The target is trehalose 6-phosphate phosphatase, the enzyme that removes the phosphate from trehalose 6-phosphate to make trehalose. The site on it spans a helix, nearby strands and loops, and mixes nonpolar side chains with polar and charged ones.

Target sequence: MADLHSPLPSPPLLDDACALFLDVDGTLIDFAHTPEAVQLLPEVRDAIARLSERLGGAVALVSGRPLSQLDALFAPLLLPAAGLHGHELRSDAAARAAMPQDTSEWLHGLHKRAAALTHQHPGVLVEDKGVSVALHWRAQPLAGPDVLAFAQQEIAALSGYRLQPGDHVVEFVPEGSNKGLAVEQLMQQPAFAGRTPVFVGDDLTDEFGFQAANRLGGWSVLVGDRAQTDARFRVSGTAAVHAWLQRSAHTA

Starting minibinder, 65 residues: MTVDEKIEITKKLIEILIFILEEMKESGLVSDEAIDFVDEMINSLEEILFLLLEERNEQERRRKQ

Every structure and binding outcome described here is a computational prediction, not a measurement.

At the start, the binder's first helix sets I14 and I18 against the target's P141, L142 and P145. Its second helix presents E46, L49, F50, L53 and N57 to a surface that includes the target's W137, L148, Q152 and P165. Each mutation is made in the binder and judged against the baseline, meaning the best design so far.

How would you rate E47I, in the second helix, as a change to binding?

Result: Beneficial, the prediction says. The glutamate has no steady contact with the target, whereas isoleucine rests against the target's P165, probably helping by covering the nonpolar proline ring. Elsewhere, binder I14 loses its contact with target P145, and binder D39 comes near the similarly charged target D167. E47I joins the baseline.

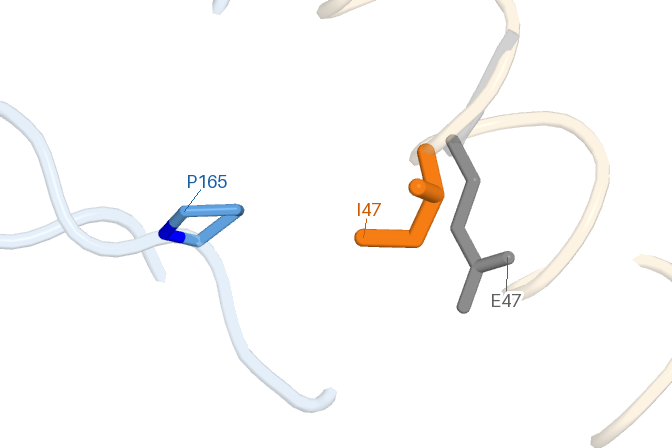
E47I beside target P165, with the old side chain in gray, the new one in orange and the target in blue. Throughout, dashed lines are the polar contacts of just the one model drawn; the text follows the consensus of the predictions, so the two can differ.

What verdict would you give L53W, further along the same helix?

Result: Unfavourable; predicted binding drops sharply. The leucine nestles against L148, A149 and Q152 on the target's helix, while the tryptophan mutant cannot be placed on the target with confidence. Its large double ring may simply not fit. The baseline keeps L53.

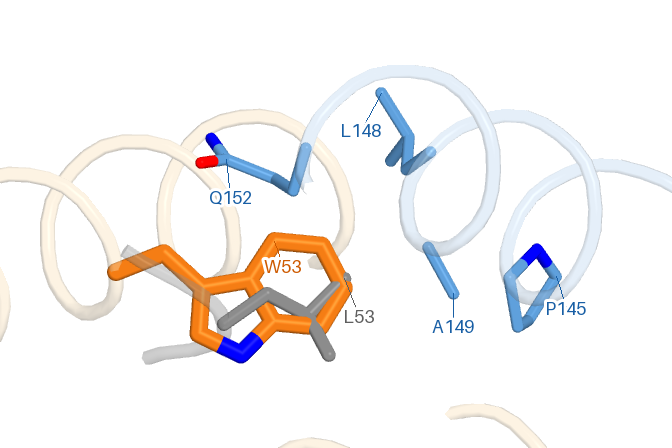
L53W with target residues P145, L148, A149 and Q152.

Suppose N57Q were present. Would this design become a poorer binder?

Result: No, it is predicted to be about as good as before. Asparagine in this second-helix position hydrogen bonds to the target's Q152, including its backbone. The longer glutamine only grazes target Q152 and A156, while binder D39 gains a salt bridge to target R138. Either these changes offset each other or the hydrogen bonds contribute little. N57 stays.

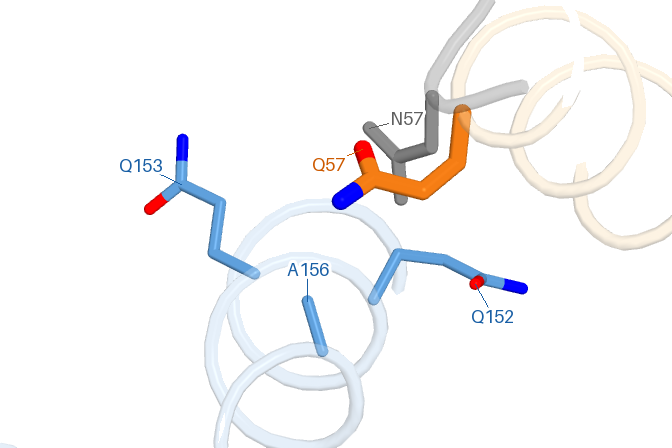
N57Q with target residues Q152, Q153 and A156.

Which label fits L53I: beneficial, detrimental or neutral?

Result: Detrimental, and heavily so in the prediction. Leucine's packing on target L148, A149 and Q152 gives way to a complex with no reliable arrangement. Isoleucine is the same size and similarly nonpolar, but it branches closer to the backbone, which suggests that shape matters here. The mutation is dropped.

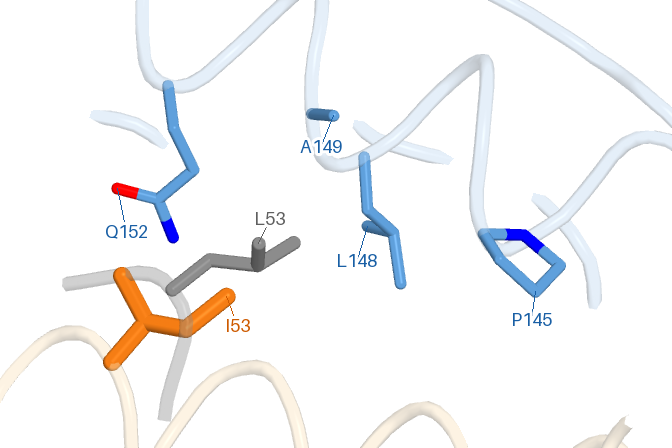
L53I alongside the target's P145, L148, A149 and Q152.

With L53D, is binding to the target tightened or loosened?

Result: Greatly loosened, by the look of the model. No trustworthy bound structure emerges. Aspartate is shorter than leucine and negatively charged, so it would presumably give up the packing on target L148 and A149 and bring a charge to a surface poorly suited to one. L53 remains.

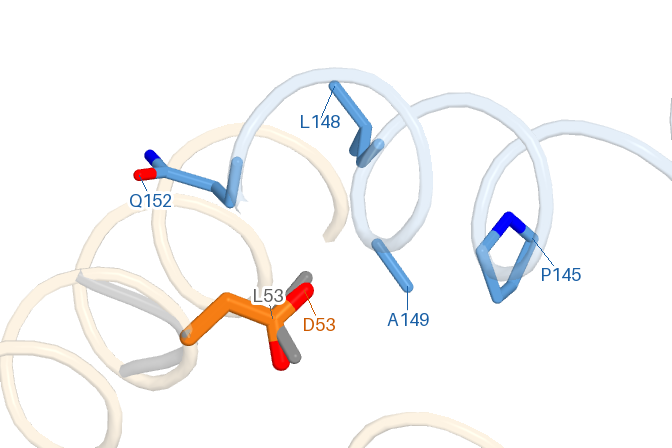
L53D, with the mutant laid onto the earlier design's pose, near target P145, L148, A149 and Q152.

How would you rate E46I, in the second helix?

Result: Very harmful, according to the prediction. In the baseline, the glutamate both lies against the target's W137 and hydrogen bonds to it. With isoleucine, the binder's placement becomes uncertain. A purely hydrocarbon side chain cannot make that bond, and its branched shape may also fit badly. The baseline is unchanged.

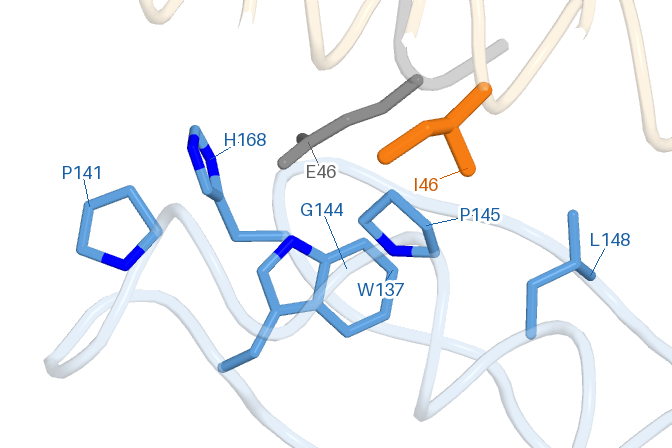
E46I among target residues W137, P141, G144, P145, L148 and H168.

What is your verdict on L53A for binding the target?

Result: Unfavourable; computed binding falls steeply. The mutant has no dependable pose, and alanine's methyl group is probably too short to reach across target L148, A149 and Q152 as leucine does. Since larger, smaller, charged and differently branched replacements all fare badly, a close nonpolar fit seems the likeliest requirement. Leucine is kept.

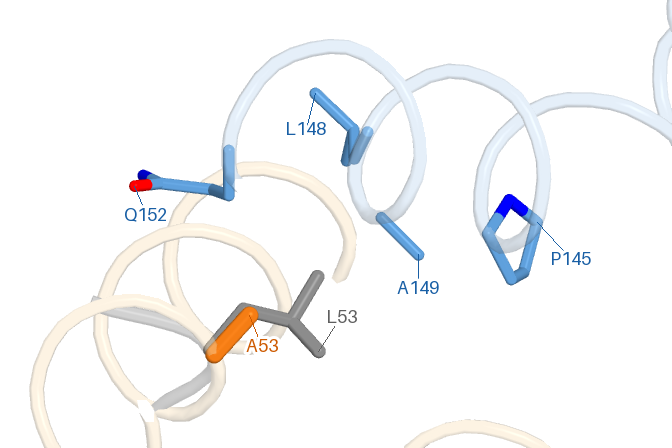
L53A, with the mutant overlaid on the earlier design's pose, beside target P145, L148, A149 and Q152.

Suppose the first helix carried I18M. Would binding be poorer?

Result: Yes, it is predicted to be much poorer. Isoleucine sits against the target's P141 and L142, and with methionine the model finds no convincing way to seat the binder. Methionine is also nonpolar, but it is longer and more flexible, so it may fail to reproduce that compact contact. I18 stays.

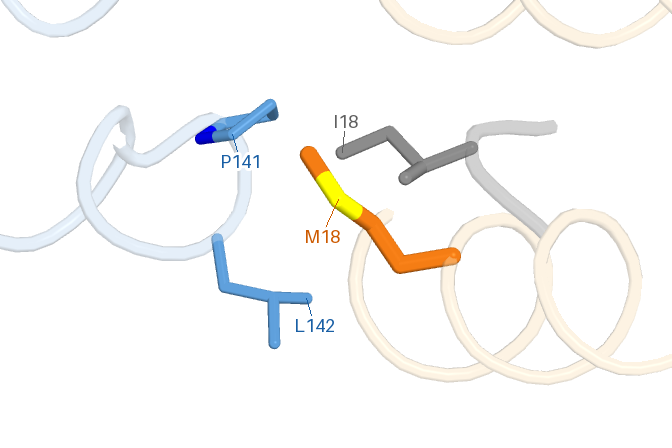
I18M next to target residues P141 and L142.

Would you label N43V, in the second helix, beneficial, detrimental or neutral?

Result: Beneficial, with a large predicted gain. Asparagine merely brushes the target loop of G166, D167 and H168, whereas valine packs against D167 and H168. The binder's D39 and E46 also gain hydrogen bonds to target H168. A compact nonpolar side chain may let the helix settle against this loop, since even polar residues offer carbon surfaces for packing. The baseline is now N43V/E47I.

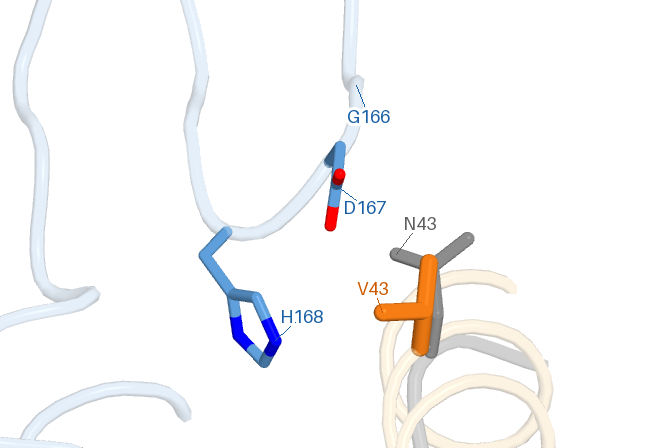
N43V with the target's G166, D167 and H168.

Does I42P, one position earlier, tighten or loosen binding?

Result: It loosens binding, going by the model. Isoleucine makes only glancing contact with target H168, and proline makes no steady contact at all. Binder D39 and V43 lose their contacts with H168 too, although D39 is no longer close to the like charge of target D167 and binder E46 gains packing on target L148. Proline lacks the backbone NH that helices rely on, so it may distort this stretch. I42 is retained.

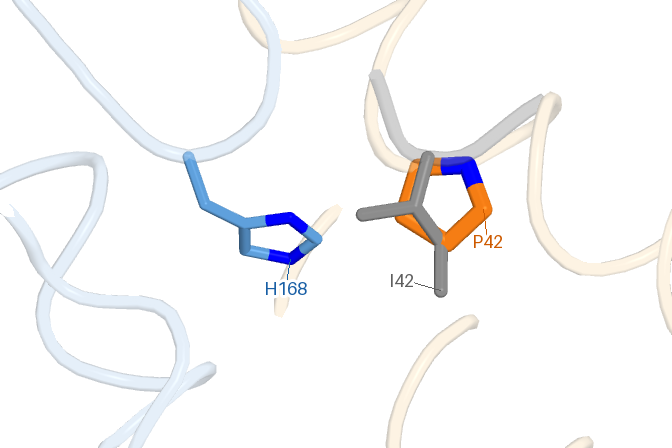
I42P beside target residue H168.

How would you rate F50Y as a modification to the second helix?

Result: Severely harmful, in the prediction. Phenylalanine lies among the target's L148, Q152, L163 and P165, and its backbone hydrogen bonds to Q152. Tyrosine adds only a hydroxyl, yet the mutant cannot be positioned reliably. This largely nonpolar hollow may lack either room or a bonding partner for the extra group. F50 stays.

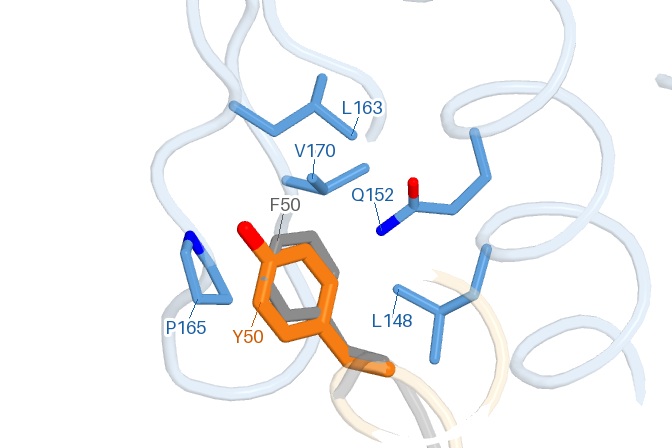
F50Y among target residues L148, Q152, L163, P165 and V170.

What verdict does E54R, a helical turn further on, deserve?

Result: Neutral; predicted binding is flat. Glutamate and arginine each just skim the target's Q152. Reversing the charge probably matters little because neither side chain is much engaged with the target. The baseline keeps E54.

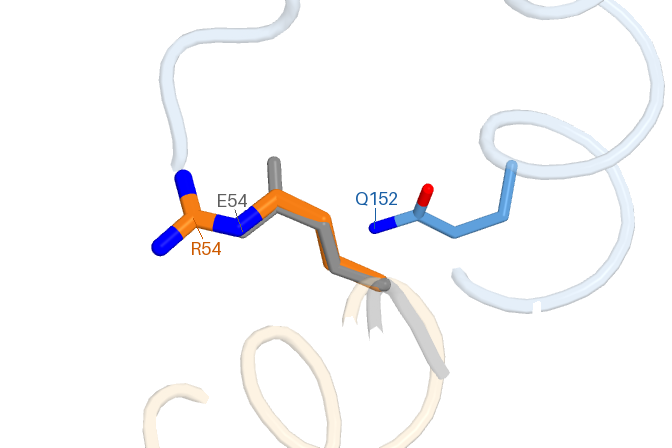
E54R near target residue Q152.

Suppose E46H were present. Would the design bind the target less well?

Result: No, it is predicted to bind better. The glutamate hydrogen bonds to target W137 and H168 and packs against W137. Histidine preserves the bond and the packing with W137, and exchanges the bond to H168 for packing against it. Binder D39 and V43 lose their own contacts with H168. A flat ring that can also hydrogen bond seems well suited to these aromatic neighbours. The baseline becomes N43V/E46H/E47I.

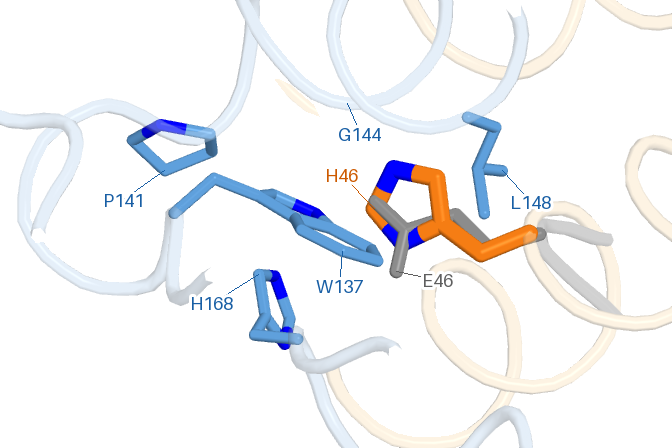
E46H, with the old binder laid onto the new pose, among target W137, P141, G144, L148 and H168.

Is N57S best labelled beneficial, detrimental or neutral?

Result: Neutral, as computed. Asparagine's hydrogen bond to target Q152 is lost, and the shorter serine makes only faint contact with that residue. Together with the glutamine mutant, this suggests that the bond is dispensable. The mutation is not carried forward.

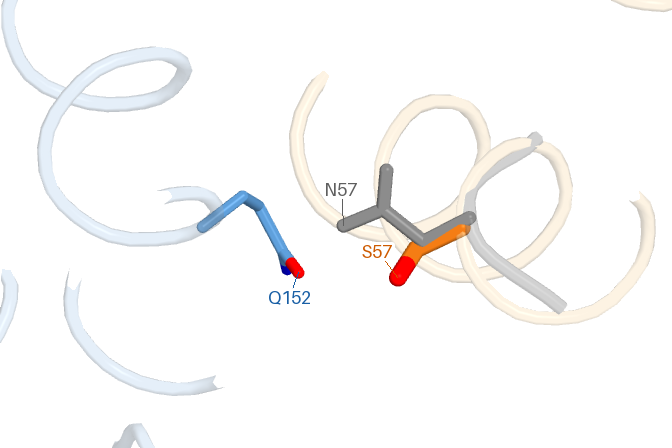
N57S beside the target's Q152.

With H46T, is the binder's hold tightened or loosened?

Result: Loosened a great deal, the model indicates. Threonine still touches target W137, but histidine's hydrogen bond to W137 and its packing on target H168 are gone. Threonine has a hydroxyl, so polarity alone seems insufficient. Glutamate and histidine both carry a bonding group further from the backbone, a reach that threonine and isoleucine cannot offer. H46 stays.

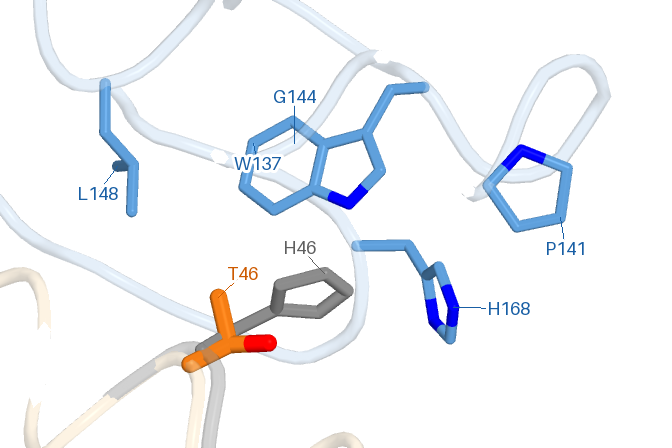
H46T with target residues W137, P141, G144, L148 and H168.

What rating would you give V43I?

Result: Neutral, most likely, judging by the prediction. Isoleucine rests on target D167 just as valine does. Its extra carbon finds no new partner, so the position appears to accept either branched nonpolar residue. The baseline keeps V43.

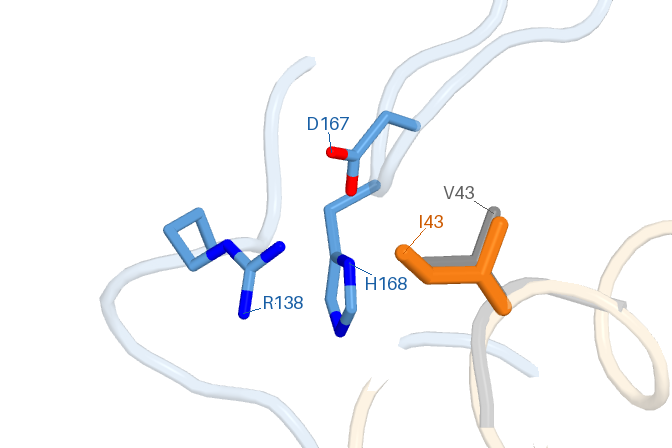
V43I alongside target residues R138, D167 and H168.

What verdict would you give D39Y, in the second helix?

Result: Neutral; modelled binding hardly moves. Aspartate forms a salt bridge with target R138 but sits near the negative charge of target D167. Tyrosine hydrogen bonds to the target's R138, D167 and H168, and packs against D167 and H168. These gains may only compensate for the lost salt bridge, a reminder that a busier interface need not be a better one. D39 remains.

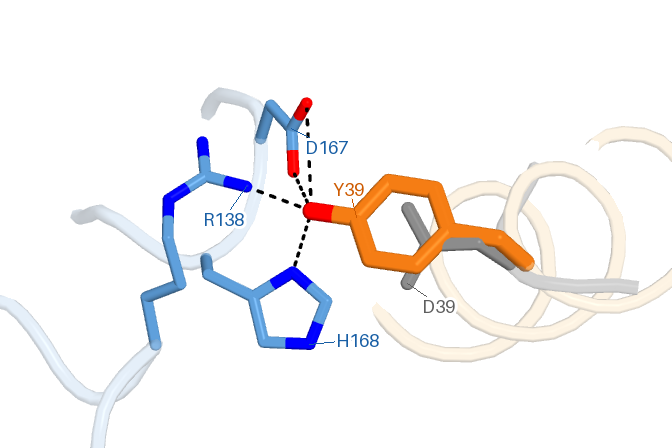
D39Y with the target's R138, D167 and H168.

Suppose K11R were made in the first helix. Would the binder be poorer for it?

Result: No, it is expected to be about as good as before. Both side chains lie against target P145, and arginine adds a salt bridge to target D146. Binder I14 and L53 also regain packing on target P145 and A149, respectively. The contacts do not explain why these additions bring no clear gain. K11 stays.

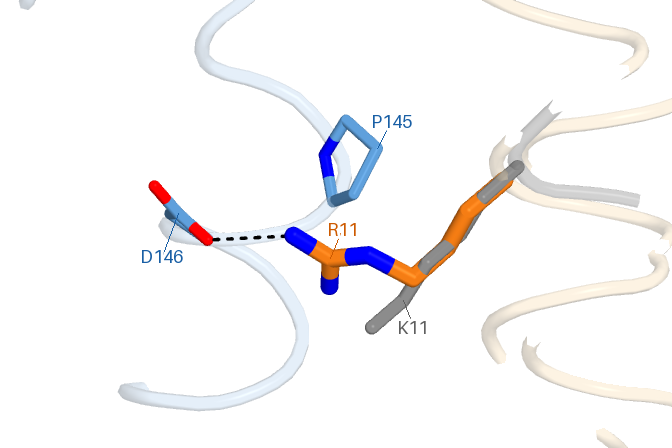
K11R next to target residues P145 and D146.

The best design overall is N43V/E46H/E47I. It is predicted to bind far better than the starting design, and its interface is modelled with confidence.

Final sequence: MTVDEKIEITKKLIEILIFILEEMKESGLVSDEAIDFVDEMIVSLHIILFLLLEERNEQERRRKQ

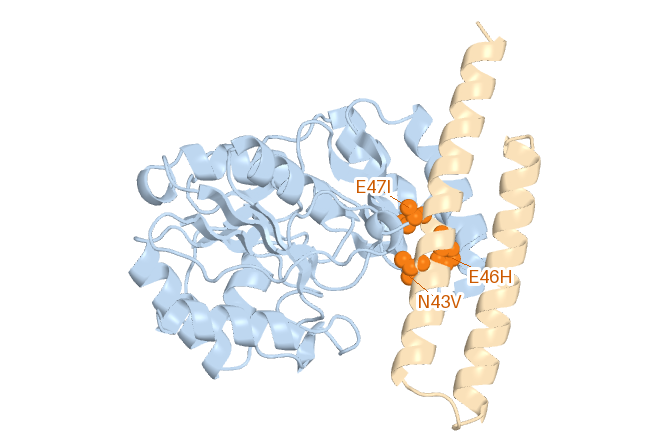
The whole final complex, with the target in pale blue, the binder in pale orange and the side chains of N43V/E46H/E47I as orange spheres.

What, then, does this target want from a binder? The predictions favour a helix that lays closely fitted, mostly nonpolar side chains across the site. On the binder, that means phenylalanine at 50 against the target's L148, L163 and P165, leucine at 53 against its L148 and Q152, and isoleucine at 47 against its P165 and L204. Binder position 43 does well with valine or isoleucine against target D167. At binder position 46, histidine is the best of the residues tried, hydrogen bonding to target W137 while packing against both W137 and H168. From the first helix, I18 supports the interface at target P141 and L142. Binder L49 also rests on target P145 and L148, though no mutant tests it.

The predictions disfavour changing the size or shape of binder L53, adding a hydroxyl to F50, replacing I18 with methionine, putting threonine or isoleucine at 46, and introducing proline at 42. Binder positions 11, 39, 54 and 57 tolerate the mutations tried, but extra hydrogen bonds or salt bridges among them bring no clear predicted benefit. The computed gains come from better packing at 43, 46 and 47, with the hydrogen bond to target W137 preserved.